# Shaping a nanobody against an ADF-H domain protein

The target is an ADF-H domain-containing protein from Syngnathidae, the seahorse and pipefish family. Its sequence here may cover just one domain.

Target: MMGTKLDDALQQKLRNLIHHKHALIFKLDDLFLVLDQEHENISLDDLRNKIPENQPRIIAYAYDYNGPSGTTTFHKMVIFVKPESSPGCSIRTLMAYAFSVGLVKDAMLTSTSLEILNKNDLTEQWVKNQLAR

Starting nanobody: QVQLVETGGGLVQPGGSLRLSCTASGFTFRYYFMHWVRQAPGKGLEWLSGITSTRDFKFYADSVKGRFTISRDNAKNTLYLQMNSLQPDDTAVYFCAKVDGGYFSDDMRYWGQGTQVTVSS

Folding the sequences together gives this model.
Amino acid sequence: MMGTKLDDALQQKLRNLIHHKHALIFKLDDLFLVLDQEHENISLDDLRNKIPENQPRIIAYAYDYNGPSGTTTFHKMVIFVKPESSPGCSIRTLMAYAFSVGLVKDAMLTSTSLEILNKNDLTEQWVKNQLAR
Amino acid sequence: QVQLVETGGGLVQPGGSLRLSCTASGFTFRYYFMHWVRQAPGKGLEWLSGITSTRDFKFYADSVKGRFTISRDNAKNTLYLQMNSLQPDDTAVYFCAKVDGGYFSDDMRYWGQGTQVTVSS
């Protein structure tokens, strides 16, 4: 099987991503998905500020949504920051990231993946709207 | 043996629509990114669109973005291309393609006989 790779240590780290507002941000280094940043107790609004402009990233995020009824639901999600293609970010590169989203979803045991084109769209309300679908 | 069979082409007037289908066999379809490419008379292959194995993400060449929509049905081993607002420049033989690398490769060697799309006024 050819494609990008996620090493065993990072797979285990993703399996242990179980605390509210814990974020792992990944980037590709050649064929390897590597950890770019890790943040604990980070809000979605603050997480937006950690994402570089016009660069793809994959974010694994654990989130307790406390709805209007007082019911809390736990979500593990993979967020693909997928900018438009450009000379510094080819379609081939973006497809390699899309493949890697699958590796992260499998490691987290989640089916939830979200896509944003612009990091400024990453807000709590936007995430809630995506999860309602 | 990998087989891809494209259908749904035909003659259409400018502004018209067509839906292409590609039926796959000989491999585990749901594991692979799938692509549409085309070849106009006297020209090389042009990549048009790709879709991830799980349908989560779709990719389009600028020339077709907004007009074409790729989709797939993994239960039926079938890939689709909905083509709207067709123009004479869209006249070509259309192929679906599988790559060996799992998502994208310079060597898109697996495609069918293709299906002819002709857009004429």
């Amino acid at each position: 099987m050819m494609g990008t790779k996620l090493d065993d240590a990072l797979q285990q780290k993703l399996r242990n991503l179980i605390h509210h507002k814990h974020a792992l941000i990944f980037k590709l280094d050649d064929l390897f998905l590597v950890l770019d940043q890790e943040h604990e107790n980070i809000s979605l609004d603050d997480l937006r500020n950690k994402i570089p402009e016009n660069q793809p990233r994959i974010i694994a995020y654990a989130y307790d949504y406390n709805g209007p009824s007082g019911t809390t639901t736990f979500h593990k999600m993979v967020i693909f920051v997928k900018p438009e293609s450009s000379p510094g970010c080819s379609i081939r590169t973006l497809m390699a990231y899309a493949f890697s989203v699958g590796l992260v979803k499998d490691a987290m045991l989640t089916s939830t993946s979200l896509e944003i084109l612009n990091k400024n769209d990453l807000t709590e309300q936007w995430v809630k709207n995506q999860l309602a679908r | 043996q990998v087989q891809l069979v494209e259908t749904g082409g035909g003659l259409v007037q400018p502004g018209g629509s067509l839906r292409l289908s590609c039926t796959a066999s000989g491999f585990t379809f749901r594991y692979y990114f799938m692509h549409w490419v085309r070849q106009a008379p006297g020209k090389g292959l042009e990549w048009l669109s790709g879709i991830t194995s799980t349908r989560d993400f779709k990719f389009y060449a600028d020339s077709v973005k907004g007009r074409f929509t790729i989709s797939r049905d993994n239960a039926k081993n079938t890939l689709y291309l909905q083509m709207n607002s067709l123009q004479p420049d869209d006249t070509a033989v259309y192929f679906c393609a599988k790559v060996d690398g799992g998502y994208f490769s310079d060597d898109m060697r697996y495609w069918g006989q293709g299906t002819q799309v002709t857009v004429s006024s």

The site centres on a largely hydrophobic helical stretch of the target, including Ile91, Leu94, Met95, Ala98 and Phe99, flanked by the positively charged Arg92 and Lys105. Nearby strands contribute Phe80, Ser113 and Glu115.

All structures and binding outcomes here are computed predictions, not measurements. Each trial is compared with the working design, the best variant so far. Numbering is sequential along each chain and follows no antibody scheme.

## Trial 1

Binder Phe57, in CDR2, rests against target Phe80, Ala98, Val101 and Glu115. What is the net effect of Phe57Leu on binding?

A large predicted loss. The variant cannot be placed reliably on the target. Leucine is still hydrophobic, so the ring's size and flat shape probably matter.

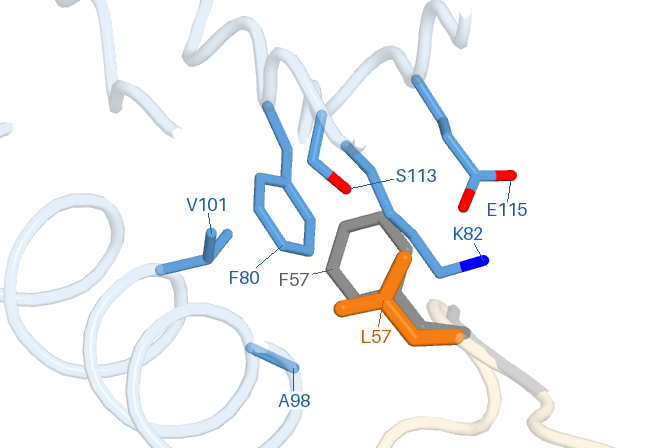
Phe57Leu, laid onto the earlier pose near target Phe80, Ala98 and Val101, with the old side chain gray, the new one orange and target residues blue. The close-ups each come from a single predicted structure, whose polar contacts are dashed; the text goes by what most predictions agree on, which may be fewer bonds.

## Trial 2

Binder Gly101, in CDR3, grazes target Met2 and Gly3. Would Gly101Leu hurt binding?

Yes, it is predicted to hurt. No dependable binding arrangement emerges. The loop may need glycine's flexibility or lack room for leucine.

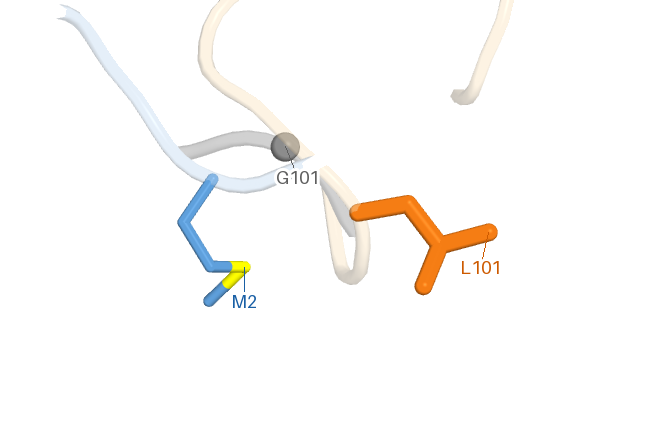
Gly101Leu beside target Met2.

## Trial 3

Binder Phe33, in CDR1, meets target Phe99, while Phe59, in CDR2, lies against target Lys82, Leu94, Met95 and Ala98. Does the binder attach better after Phe33Tyr+Phe59Tyr?

No, it is expected to attach far less well, and its placement becomes uncertain. Burying a hydroxyl without a hydrogen-bond partner could be the cost, but this trial cannot separate the changes.

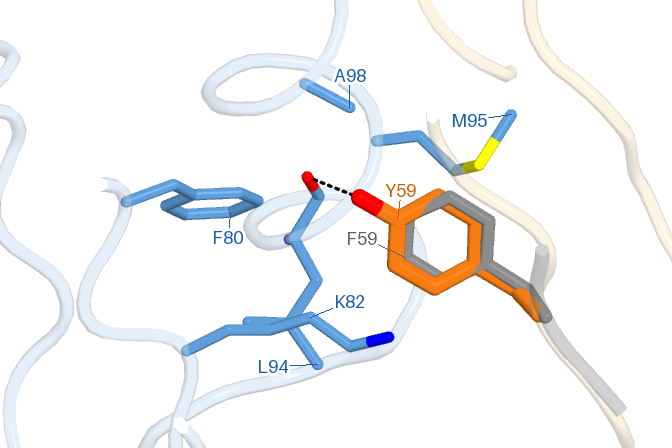
Phe59Tyr near target Lys82, Leu94, Met95 and Ala98.

## Trial 4

Binder Thr54, in CDR2, has no lasting contact with the target. Is it true that the Thr54Asp variant and the working design bind about equally?

No, the variant is predicted to bind better and becomes the working design. Asp54 forms a salt bridge with target Lys105, already a partner of binder Asp56. Extra negative charge beside this lysine likely explains the gain.

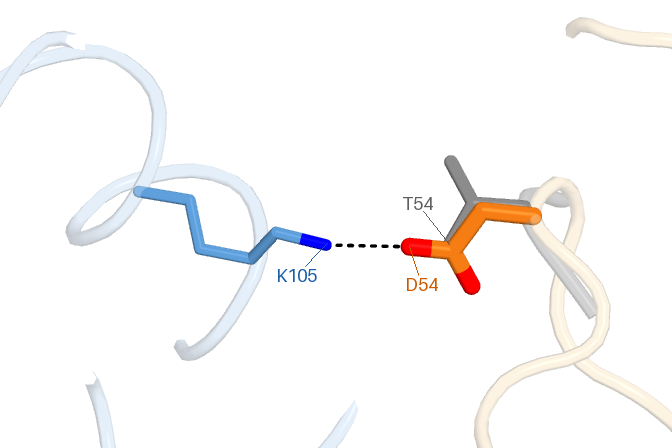
Thr54Asp beside target Lys105.

## Trial 5

Binder Gly102, in CDR3, only brushes target Met1, Met2 and Phe99. What does Gly102Tyr do to binding overall?

It brings a predicted gain and is carried forward. Tyr102 settles against target Phe99, probably supplying aromatic packing that glycine cannot offer.

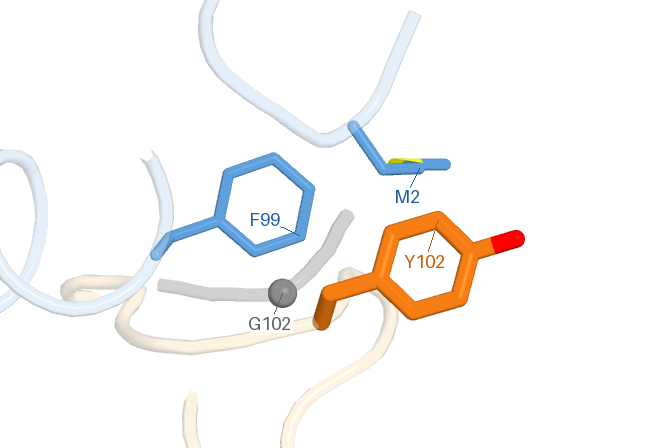
Gly102Tyr with target Met2 and Phe99.

## Trial 6

Binder Tyr103, in CDR3, presses against target Met95, Ala96 and Phe99. Would Tyr103Leu weaken the binder's hold?

Yes, the predicted weakening is large. Leu103 only skims those residues, along with target Met2 and Gly3. The smaller side chain apparently cannot cover the helix as the ring does.

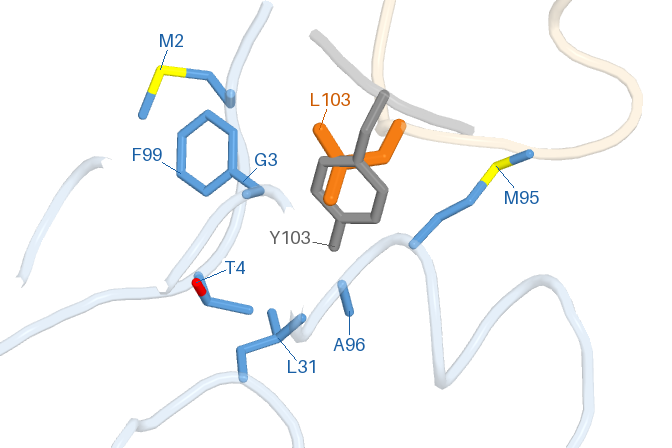
Tyr103Leu near target Met2, Gly3, Met95, Ala96 and Phe99.

## Trial 7

Phe57Asn puts a small amide where the binder's ring meets target Phe80, Ala98, Val101 and Glu115. Does the binder attach better?

No, modelled attachment is far poorer, with no trustworthy placement. Asparagine, like leucine, removes the ring, and its polarity probably suits this mostly hydrophobic patch poorly.

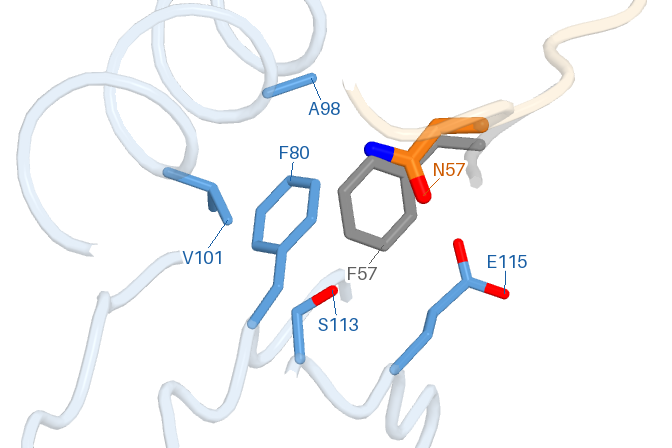
Phe57Asn, laid onto the earlier pose near target Phe80, Ala98, Val101 and Glu115.

## Trial 8

Phe59Tyr alone adds a hydroxyl to the binder ring touching target Lys82, Leu94, Met95 and Ala98. Binding stays about equal: true or false?

False; predicted binding is far worse, and the variant finds no convincing fit. The hydroxyl may be hard to bury here. This change could account for the loss in trial 3, leaving the effect of Phe33Tyr unknown.

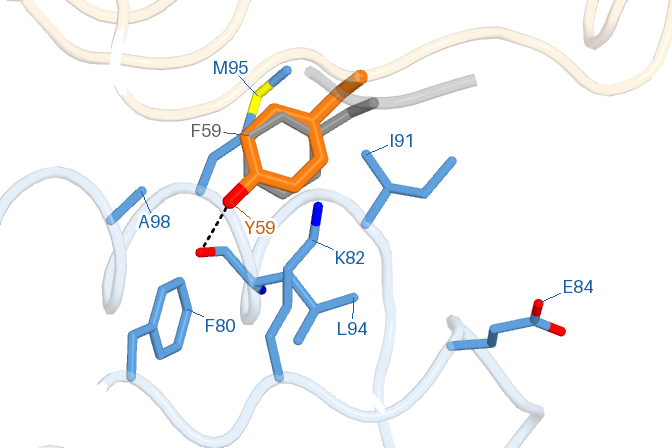
Phe59Tyr among target Lys82, Ile91, Leu94, Met95 and Ala98.

## Trial 9

Binder Arg55, in CDR2, makes no consistent target contact, while Phe104, in CDR3, leans on target Arg92 and Met95. What is the net effect of Arg55Gly+Phe104Tyr?

A large predicted gain, and both changes join the working design. Neither new residue keeps a steady hold on the target, but binder Phe59 now also reaches target Ile91.

Glycine might let CDR2 settle, or removing arginine might ease repulsion near target Lys105, or tyrosine might rearrange CDR3. The contacts do not explain so large a gain, and neither change can be credited alone.

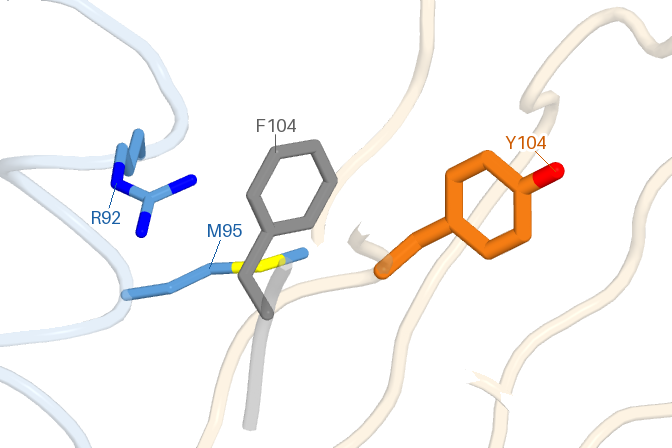
Phe104Tyr with target Arg92 and Met95.

## Trial 10

Binder Ser105, in CDR3, has no regular partner on the target. Would Ser105Gly hurt binding?

No, no real effect is predicted, and the working design keeps serine. Glycine does not engage the target either, which may explain the tolerance.

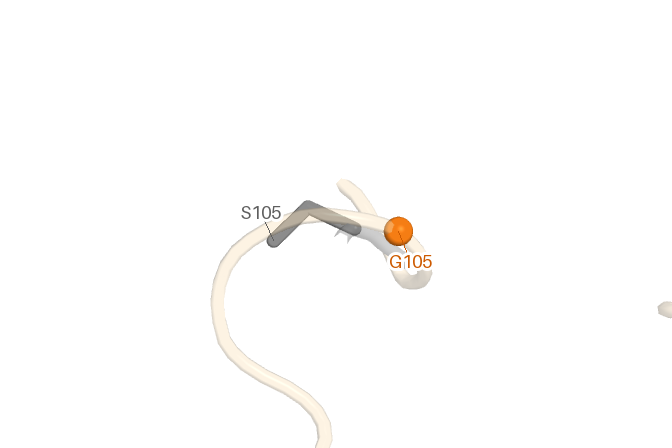
Ser105Gly, with no target residue close enough to draw.

## Trial 11

Binder His35, in CDR1, touches target Met95, and Phe57 covers target Phe80, Ala98, Val101 and Glu115. Does His35Asn+Phe57Thr improve attachment?

No, computed attachment is much weaker. Asn35 loses the Met95 contact. Thr57 touches target Lys82 and Ala98 and hydrogen-bonds to Glu115, but leaves Phe80 and Val101. The new bond seems not to repay the lost packing, though either change could drive the loss.

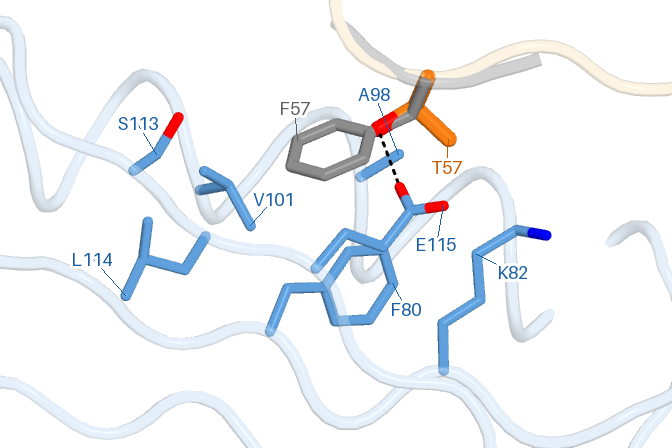
Phe57Thr near target Phe80, Lys82, Ala98 and Glu115.

## Trial 12

Binder Phe59 now sits among target Lys82, Ile91, Leu94, Met95 and Ala98. Is it true that Phe59Thr leaves binding about the same?

No, the variant is predicted to bind far worse, and its position on the target is unresolved. Threonine is probably too short to fill this space and, like tyrosine, brings a hydroxyl into nonpolar surroundings.

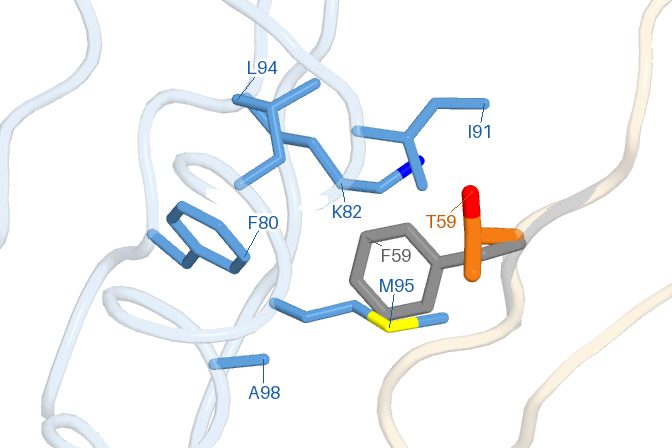
Phe59Thr, laid onto the earlier pose near target Ile91, Leu94, Met95 and Ala98.

## Trial 13

In the working design, binder Tyr102 spans target Gly3, Met95, Ala96 and Phe99. What is the overall effect of Tyr102Asn?

A predicted loss of binding. Asn102 instead contacts target Met1 and Met2, hydrogen-bonding to the Met1 backbone. Binder Tyr103 trades target Arg92 for Phe99, while Arg92 gains packing from binder Tyr104 and a salt bridge with Asp106. These adjustments apparently cannot replace the ring on the helix.

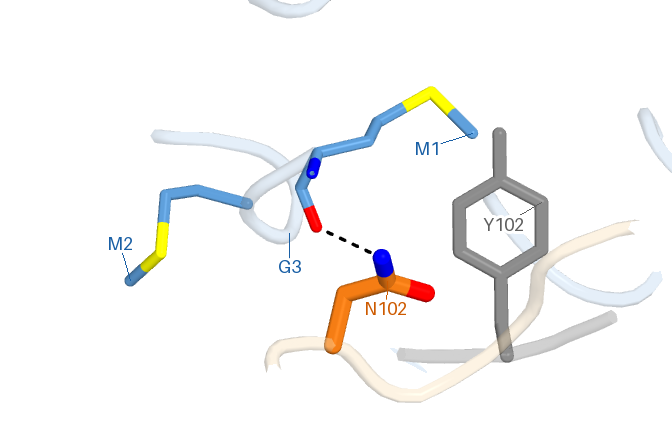
Tyr102Asn near target Met1, Met2 and Gly3, with the old binder laid onto the new pose.

## Trial 14

Binder Asp54 pairs with target Lys105, and Phe57 lies on target Phe80, Ala98, Val101 and Glu115. Would Asp54Val+Phe57Ser hurt binding?

Yes, it is predicted to hurt badly. Neither new residue maintains contact, and the binder shifts on the target. Losing both the salt bridge and the ring likely unseats CDR2, though each change's share is unknown.

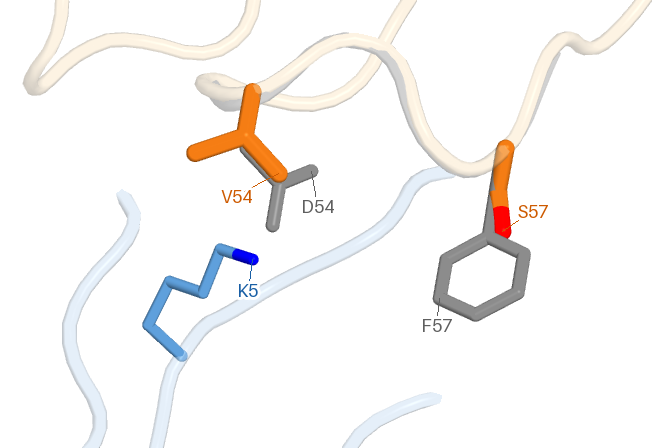
Asp54Val+Phe57Ser with target Lys5, the old binder laid onto the new pose.

## Trial 15

Binder Phe33 and His35 touch target Phe99 and Met95, respectively. Does the binder hold on better after Phe33Tyr+His35Tyr?

No, its predicted hold is far weaker, and no reliable complex emerges. The larger side chains may crowd the helix, but neither change is tested alone.

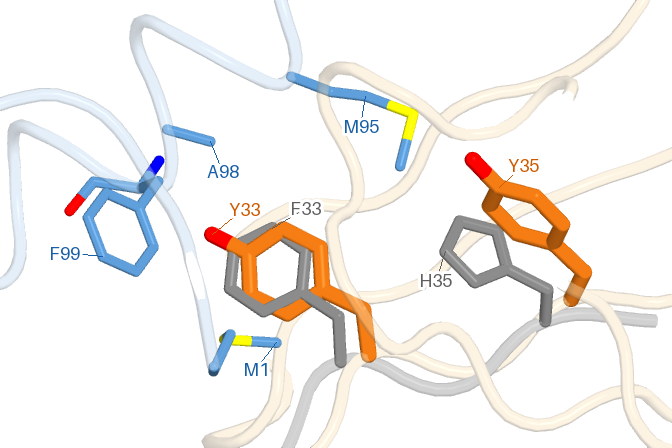
Phe33Tyr+His35Tyr near target Met95, Ala98 and Phe99.

## Trial 16

Binder Tyr102 covers target Gly3, Met95, Ala96 and Phe99, while Tyr103 meets target Arg92 and Met95. Tyr102Arg+Tyr103Ala leaves binding about equal: true or false?

False; the variant is expected to bind far worse. Arg102 only grazes target Phe99, and Ala103 rests against it. Binder Tyr104 picks up target Arg92 and Met95, and binder Asp106 forms a salt bridge with Arg92. Removing both rings probably costs more than these contacts return.

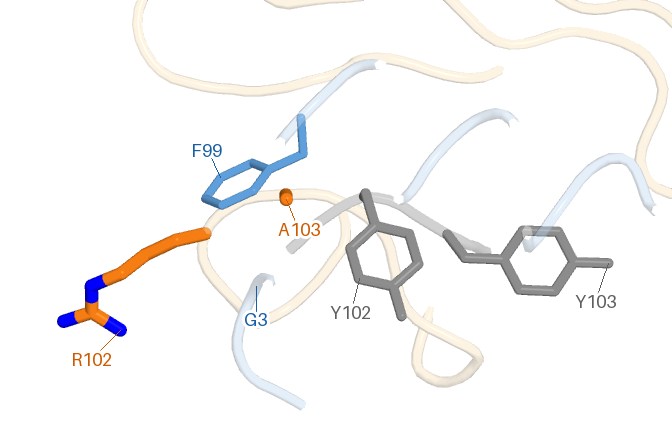
Tyr102Arg+Tyr103Ala near target Gly3 and Phe99, with the old binder laid onto the new pose.

## What does this target want from a binder?

The best design in the series carries Thr54Asp+Arg55Gly+Gly102Tyr+Phe104Tyr. It is predicted to bind far better than the start, with a confidently modelled interface.

Final nanobody: QVQLVETGGGLVQPGGSLRLSCTASGFTFRYYFMHWVRQAPGKGLEWLSGITSDGDFKFYADSVKGRFTISRDNAKNTLYLQMNSLQPDDTAVYFCAKVDGYYYSDDMRYWGQGTQVTVSS

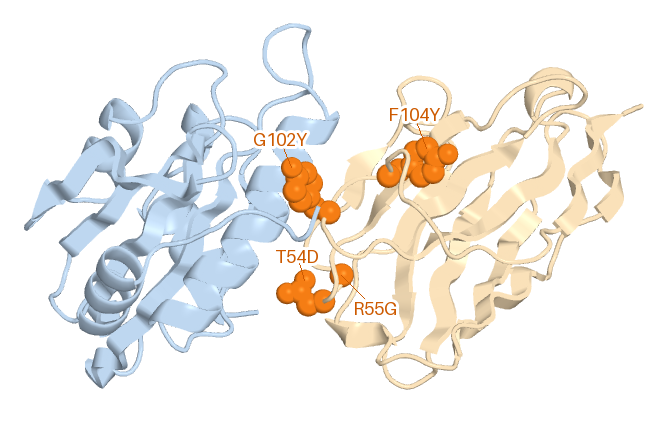
The whole final complex, with the target pale blue, the binder pale orange and side chains that differ from the start as orange spheres.

The predictions favor aromatic cover over the target's hydrophobic helix. Binder positions 57 and 59 do best with phenylalanine, the first against target Phe80, Ala98 and Val101, the second against Ile91, Leu94 and Met95. Tyrosines at binder positions 102 and 103 cover target Arg92, Met95, Ala96 and Phe99 between them. Binder Phe33, His35 and framework Trp47 complete this surface, though none is varied alone.

At the edge, the predictions favor aspartates at binder positions 54 and 56 facing target Lys105, with Asp56 also hydrogen-bonding to target Ser113. Binder Gly55 and Tyr104 are supported only as a pair, and position 105 accepts serine or glycine.

The predictions argue against smaller, nonaromatic residues at binder positions 57, 59, 102 and 103, a hydroxyl at 59, leucine at 101, and tyrosines at 33 and 35 together. In these models, a new polar contact does not make up for a lost ring.